Fitting a nanobody to a bacterial HPr domain

The nanobody covers a largely hydrophobic helical patch, and the edge of a nearby strand, on a bacterial HPr domain-containing protein. All structures and outcomes here are computed predictions, untested by experiment.

Target sequence: MGAVSKDVTIVNKRGLHARASAKFVGTVAEMDGCRVTVTKDGTCAGGGSILGLMMLGAAKGDTVTLSCEGEAQEARLAELVELVETGFGEE

Starting nanobody: QLQLVESGGGLVQAGGSMRLSCAASGSISGDVMGWHRQAPGKQRELVAAILDSATEYDDSVKGRFTISRDNTKNTVYLQMNSLKVEDTAVYYCARIVLEEDEGDLYWGQGTQVTVSS

The two are predicted to dock like this:
């Protein structure tokens, strides 16, 4: 069946910089059986790629699309949405 | 503004090799550099990225492609071996400038790679 996705706005000051990307990747690493991608402005990065996420260039105020396809996709999407919406634990 | 110019693309037979180059007009030391590709009708996707000595690759190219950089020449390379028809795409060099408050993303013009069977 199809993937689930949701648009989410970056809220932390530094956006998807190295530490935020590492937190996202660390969360995705616990999501075996689920394909996670992040898309911004026509560019797509795998949720397990720190450098790929950084290269999206997503800054505070930008919207990215999170996509999950696979095992527990809806719950996993909600978890990733919350991580982004709470700013990866950063200001 | 830093400019990125790709070269080295063209037509190649499946199983062949090709090396792309990306010349930057200024220093790339300390920045994340990457190669992305966009096939017809698809989103632009990361192929390989490098920060200092750390590298990452899309699963579809691991073992076949190698990203490298020469900071003295401000140039990033993509060595592509064992090319497949599905590697056909426009390849873009990209750079994100790591600054204190924000990163600026720069793209090259793209170079076409066509792999024929």
């Amino acid at each position: 069946m199809g993937a689930v996705s949701k648009d989410v706005t970056i809220v932390n000051k530094r956006g998807l910089h190295a530490r935020a990307s590492a937190k996202f990747v660390g969360t995705v690493a616990e999501m075996d059986g689920c394909r996670v991608t992040v898309t911004k402005d026509g560019t797509c990065a795998g949720g397990g790629s720190i450098l790929g996420l950084m290269m999206l260039g997503a800054a505070k105020g930008d919207t990215v699309t999170l996509s999950c396809e696979g095992e527990a996709q809806e719950a996993r999407l909600a978890e990733l949405v919350e991580l982004v919406e709470t700013g990866f634990g950063e200001e | 503004q830093l400019q990125l110019v790709e070269s080295g693309g063209g037509l190649v037979q499946a199983g062949g090799s090709m090396r792309l180059s990306c010349a930057a007009s200024g220093s790339i030391s300390g920045d994340v550099m990457g190669w992305h590709r966009q096939a017809p009708g698809k989103q632009r996707e990361l192929v390989a990225a490098i920060l200092d000595s750390a590298t990452e690759y899309d699963d579809s190219v691991k073992g076949r492609f190698t990203i490298s950089r020469d900071n003295t020449k401000n140039t990033v390379y993509l060595q592509m071996n064992s090319l497949k028809v599905e590697d056909t795409a426009v390849y873009y060099c990209a750079r994100i400038v790591l600054e204190e408050d924000e990163g600026d993303l720069y793209w090259g013009q793209g170079t076409q790679v066509t792999v024929s069977s």

Numbering is sequential along each chain, with no antibody scheme. At the start, nonpolar binder side chains gather around target Leu51, Met54 and Met55. Binder Glu56 hydrogen-bonds to target Ser49 and the backbone of Ile50 and Leu51, while binder Arg44 pairs its backbone with target Gly42 and Cys44. Every edit is in the binder, and each variant is made from and compared with the reference, the best design so far.

What happens when Ala54 to Leu in CDR2 is combined with Ile96 to Gly in CDR3? The pair is predicted to be strongly deleterious. Ala54 only grazes target Leu51, and Ile96 grazes target Met54, Met55 and Gly57. The variant cannot be placed reliably on the target, and these faint contacts do not explain why.

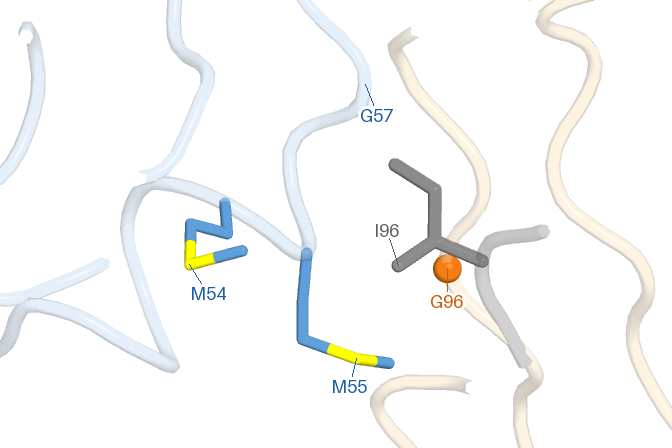
Ile96 to Gly near target Met54, Met55 and Gly57, with the old side chain gray, the new one orange and target residues blue. Each close-up shows one of several predicted models, with close polar atoms joined by dashes; the text counts only contacts that most of the models share.

Does Leu105 to Ile, a change of shape in CDR3, matter? It is predicted to be deleterious. The leucine rests against target Met55, whereas the variant has no dependable binding geometry. Isoleucine branches closer to the backbone, which may fit this spot less well.

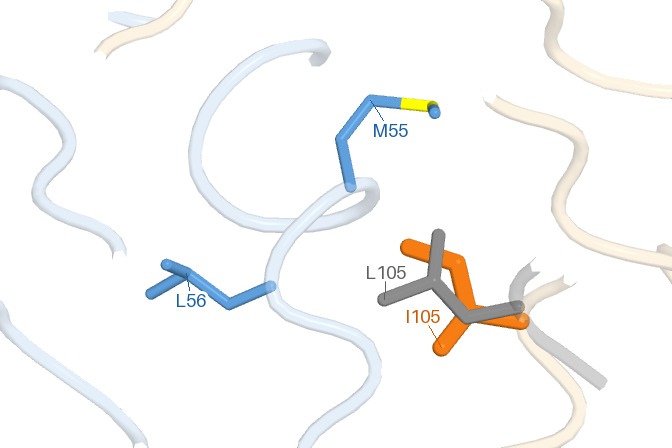
Leu105 to Ile beside target Met55 and Leu56.

How does a larger side chain, Leu51 to Trp in CDR2, fare? The edit is predicted to be beneficial, and this variant becomes the reference. The leucine touches only target Leu51, while tryptophan also reaches target Ala18 and Met54. Its broad ring probably covers enough nonpolar surface to outweigh the packing lost between binder Leu46 and target Gly52, and between binder Glu56 and target Ile50.

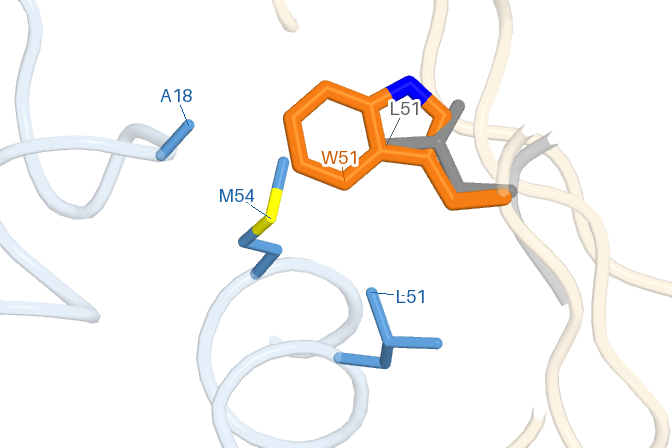
Binder Leu51 to Trp with target Ala18, Leu51 and Met54.

What about Ile50 to Arg with Glu56 to Trp, both in CDR2? Together they are predicted to be strongly deleterious. Ile50 hardly meets target Leu51, but Glu56 holds target Ser49 and the adjoining backbone through hydrogen bonds that tryptophan is unlikely to reproduce. No reliable complex emerges, and either edit could be responsible.

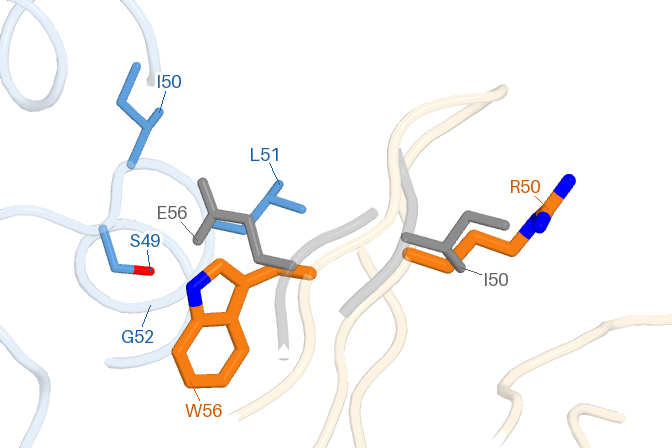
Glu56 to Trp and Ile50 to Arg near target Ser49, Ile50, Leu51 and Gly52.

What does Gly103 to Met do in CDR3? It is predicted to be strongly beneficial and joins Trp51 in the reference. Glycine has no lasting contact, whereas methionine lies against target Leu16 and His17. Binder Asp101 also gains packing with target Lys13, and binder Leu105 with target Gly57. The long, flexible side chain seems to extend the interface onto a target loop.

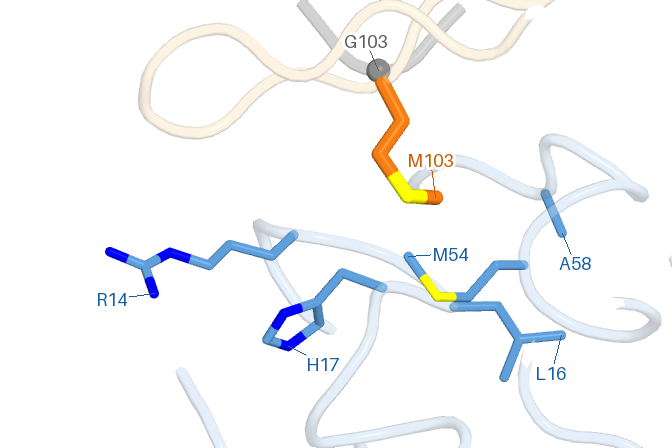
Gly103 to Met among target Arg14, Leu16, His17, Met54 and Ala58.

How do Met33 to Phe in CDR1 and Glu56 to Val work together? The combination is predicted to be strongly deleterious. Either residue at position 33 only brushes target Met55. Valine still touches target Leu51 but loses the glutamate's hydrogen bonds, and binder Ile96 loses its packing with target Met54. The missing bonds are a plausible cause, though neither edit is tested alone.

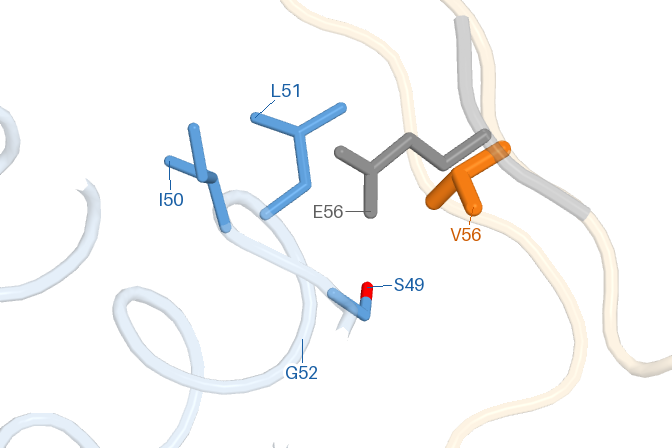
Glu56 to Val near target Ser49, Ile50, Leu51 and Gly52.

What follows from two leucines, Trp51 to Leu and Glu56 to Leu? This variant is predicted to be strongly deleterious. It gives up both the ring that spans target Ala18, Leu51 and Met54 and the carboxylate that bonds to target Ser49. Its placement is too uncertain for new contacts to be read.

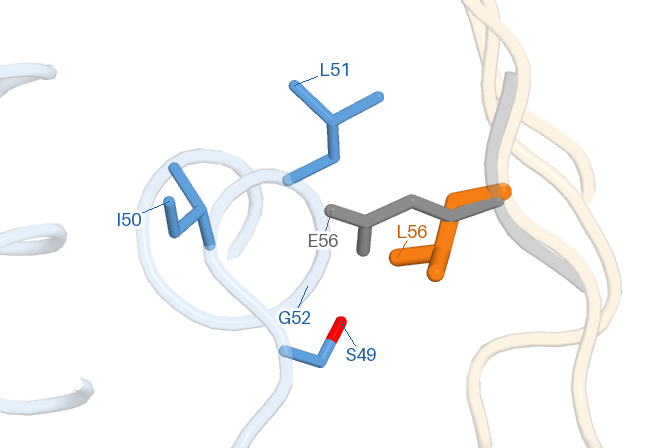
Glu56 to Leu, overlaid on the reference pose, with target Ser49, Ile50, Leu51 and Gly52.

What if Ile96 to Gly comes with Val97 to Ile? The pair is predicted to be neutral, and the reference stays. Ile96 sits against target Met54 and Met55, while glycine only skims Met55; position 97 has no steady contact either way. Binder Met103 trades target Leu16 and His17 for Met54, binder Leu105 gains target Met55, and binder Asp101 loses a salt bridge to target Lys13. Other CDR3 residues may be filling in for the missing side chain.

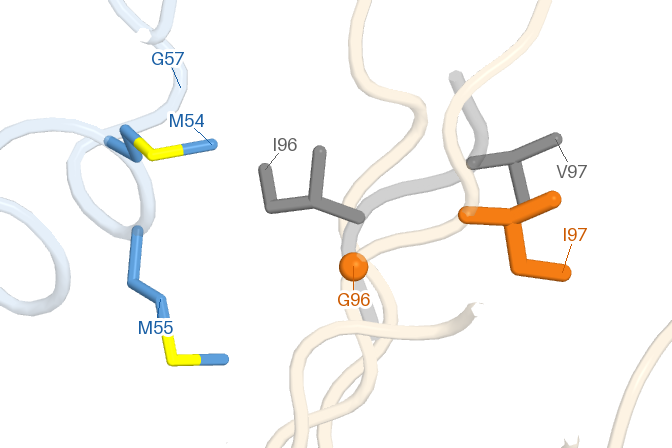
Ile96 to Gly and Val97 to Ile near target Met54, Met55 and Gly57.

How does CDR3 respond to Met103 to Gln plus Leu105 to Tyr? These edits are predicted to be strongly deleterious. Glutamine keeps target His17 but loses Leu16, and tyrosine touches target Gly57 as leucine does. Binder Asp101 loses both its packing and its salt bridge with target Lys13. A polar amide may suit the target's leucine poorly, but the bulkier tyrosine could also contribute.

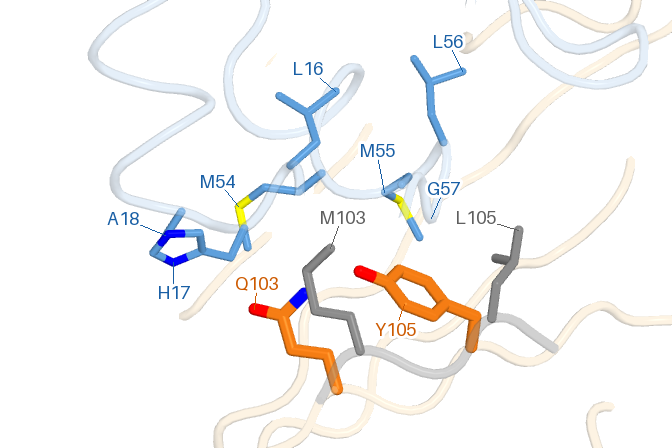
Met103 to Gln and Leu105 to Tyr with target Leu16, His17, Met55 and Gly57.

What do two aromatic rings bring, Val32 to Phe in CDR1 and Asp101 to Tyr in CDR3? They are predicted to be strongly deleterious. Position 32 shifts from target Met55 to Leu51 and Met54, while binder Trp51 loses target Ala18 and Met54, and binder Ile96 also loses Met54. Tyrosine still touches target Lys13 but forfeits the aspartate's salt bridges to Lys13 and Arg14. Crowding and lost charge could both matter, despite a new contact between binder Met103 and target Gly57.

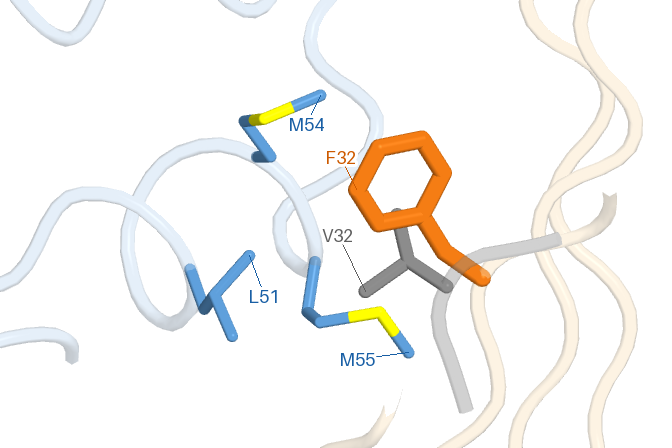
Val32 to Phe beside target Leu51, Met54 and Met55.

Does Asp52 to Gly in CDR2 make a difference? It is predicted to be neutral and is not carried forward. Neither residue engages the target steadily, which may explain the tolerance, although binder Ile96 slips away from target Met54.

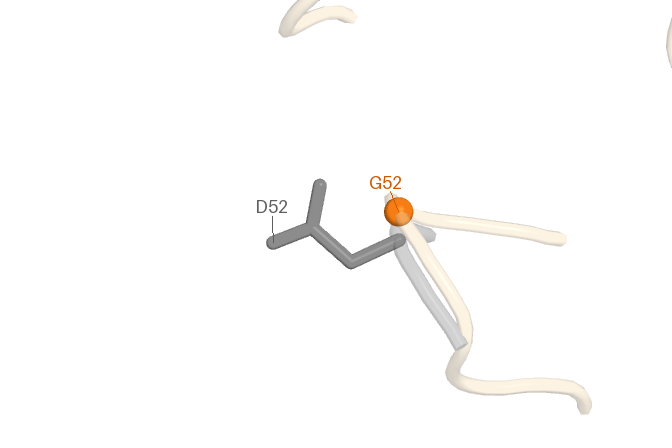
Asp52 to Gly, with no target residue near enough to draw.

What comes of Ala94 to Tyr, at the base of CDR3? The edit is predicted to be strongly deleterious. Alanine just reaches target Met55, and with tyrosine the nanobody finds no convincing placement. There may be too little room for a ring.

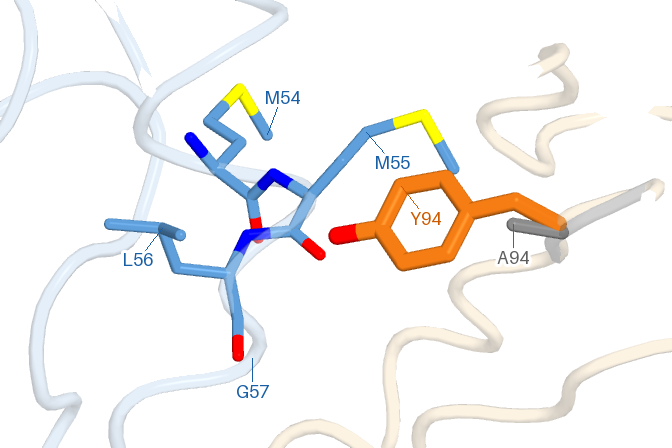
Ala94 to Tyr, overlaid on the reference pose, with target Met54, Met55, Leu56 and Gly57.

What does Trp51 to Leu do by itself? This reversal is predicted to be strongly deleterious. Leucine retains target Leu51 but loses Ala18 and Met54, and binder Leu105 parts from target Gly57. The tryptophan's reach appears to matter even with binder Met103 present.

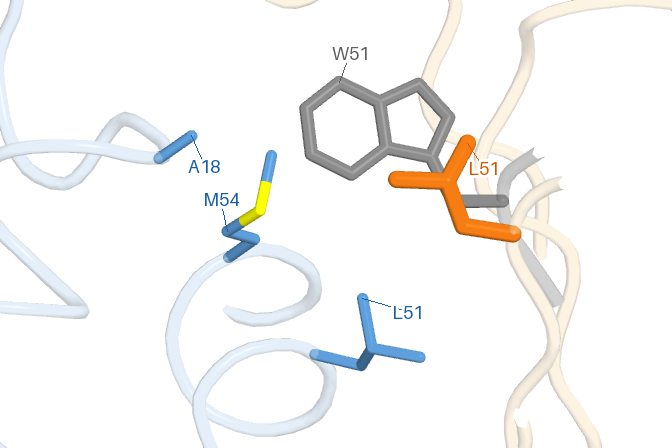
Binder Trp51 to Leu with target Ala18, Leu51 and Met54.

How does Ala49 to Tyr in CDR2 turn out? It is predicted to be strongly deleterious. The alanine's methyl group already meets target Leu51, so a much larger group probably obstructs the fit, though the variant yields no trustworthy structure to confirm it.

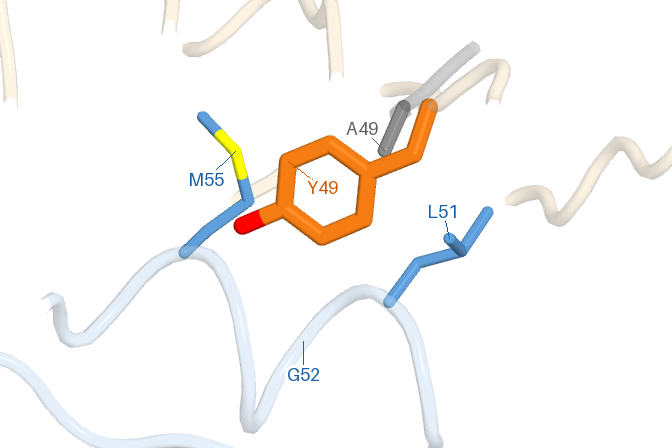
Ala49 to Tyr near target Leu51, Gly52 and Met55.

What about a longer acid, Asp101 to Glu? This edit is predicted to be neutral, so aspartate stays. Aspartate touches and forms salt bridges with target Lys13 and Arg14, while glutamate does so only with Lys13. Keeping a negative charge near this basic pair may be enough.

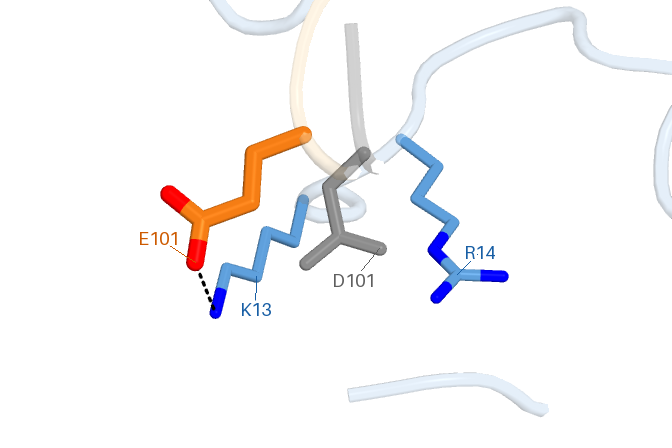
Asp101 to Glu beside target Lys13 and Arg14.

What happens when Glu56 to Trp accompanies Met103 to Thr? The result is predicted to be strongly deleterious. The edits replace both the hydrogen-bond partner of target Ser49 and the side chain covering target Leu16 and His17. The resulting complex is uncertain, and their effects cannot be separated.

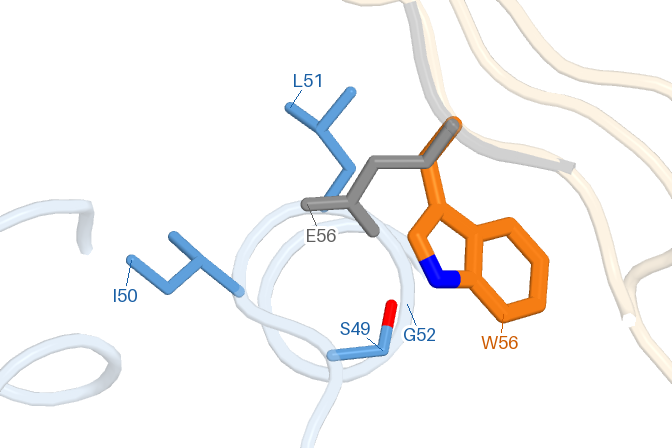
Glu56 to Trp near target Ser49, Ile50, Leu51 and Gly52.

How does Thr55 to Ile in CDR2 fare with Ile96 to Leu? The pair is predicted to be beneficial, and both edits enter the reference. Position 55 has no steady target contact before or after. Leucine keeps the isoleucine's contacts with target Met54 and Met55, and binder Leu105 gains target Met55. A snugger fit around the methionines is plausible, but neither edit can be credited alone.

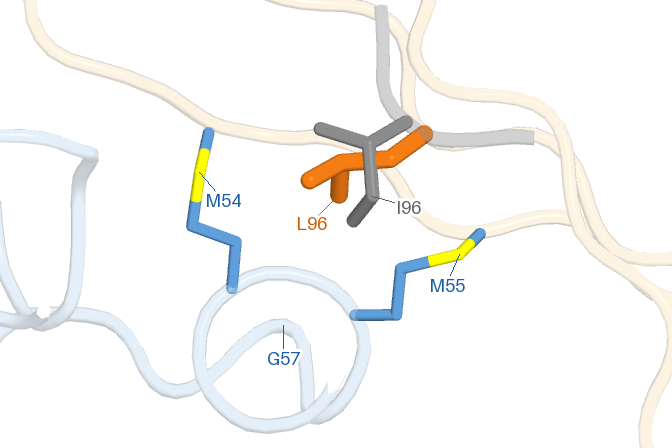
Ile96 to Leu with target Met54, Met55 and Gly57.

This variant is the best overall. It carries Leu51 to Trp, Thr55 to Ile, Ile96 to Leu and Gly103 to Met, a set predicted to be strongly beneficial relative to the start, and its interface is modelled with confidence.

Final nanobody: QLQLVESGGGLVQAGGSMRLSCAASGSISGDVMGWHRQAPGKQRELVAAIWDSAIEYDDSVKGRFTISRDNTKNTVYLQMNSLKVEDTAVYYCARLVLEEDEMDLYWGQGTQVTVSS

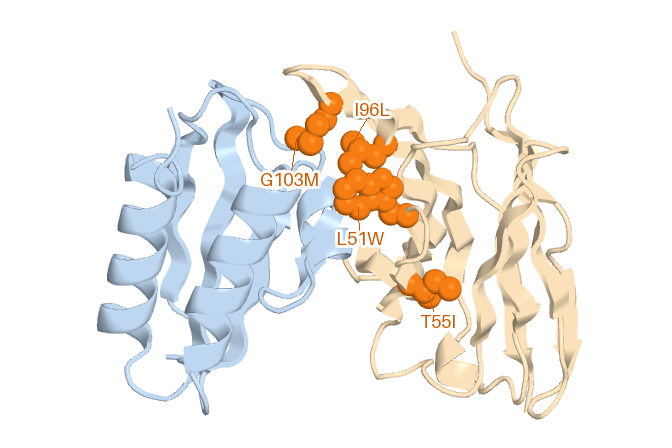
The final complex, with the target pale blue, the binder pale orange and side chains that differ from the start as orange spheres.

The predictions favor a binder that covers target Leu51, Met54 and Met55 with well-fitted nonpolar side chains: a broad tryptophan at binder position 51, valine at 32, and leucines at 96, 98 and 105. Around that core, they favor methionine at 103 against target Leu16 and His17, an acid at 101 facing target Lys13 and Arg14, and glutamate at 56 bonding to target Ser49 and the nearby backbone.

They disfavor tyrosine in place of the binder's small alanines at 49 and 94, leucine at 51 and isoleucine at 105. Every variant that replaces binder Glu56 is also predicted to fare much worse, though each carries a second edit. Added bulk seems to help where it reaches uncovered target surface, and is best avoided where the fit is already close.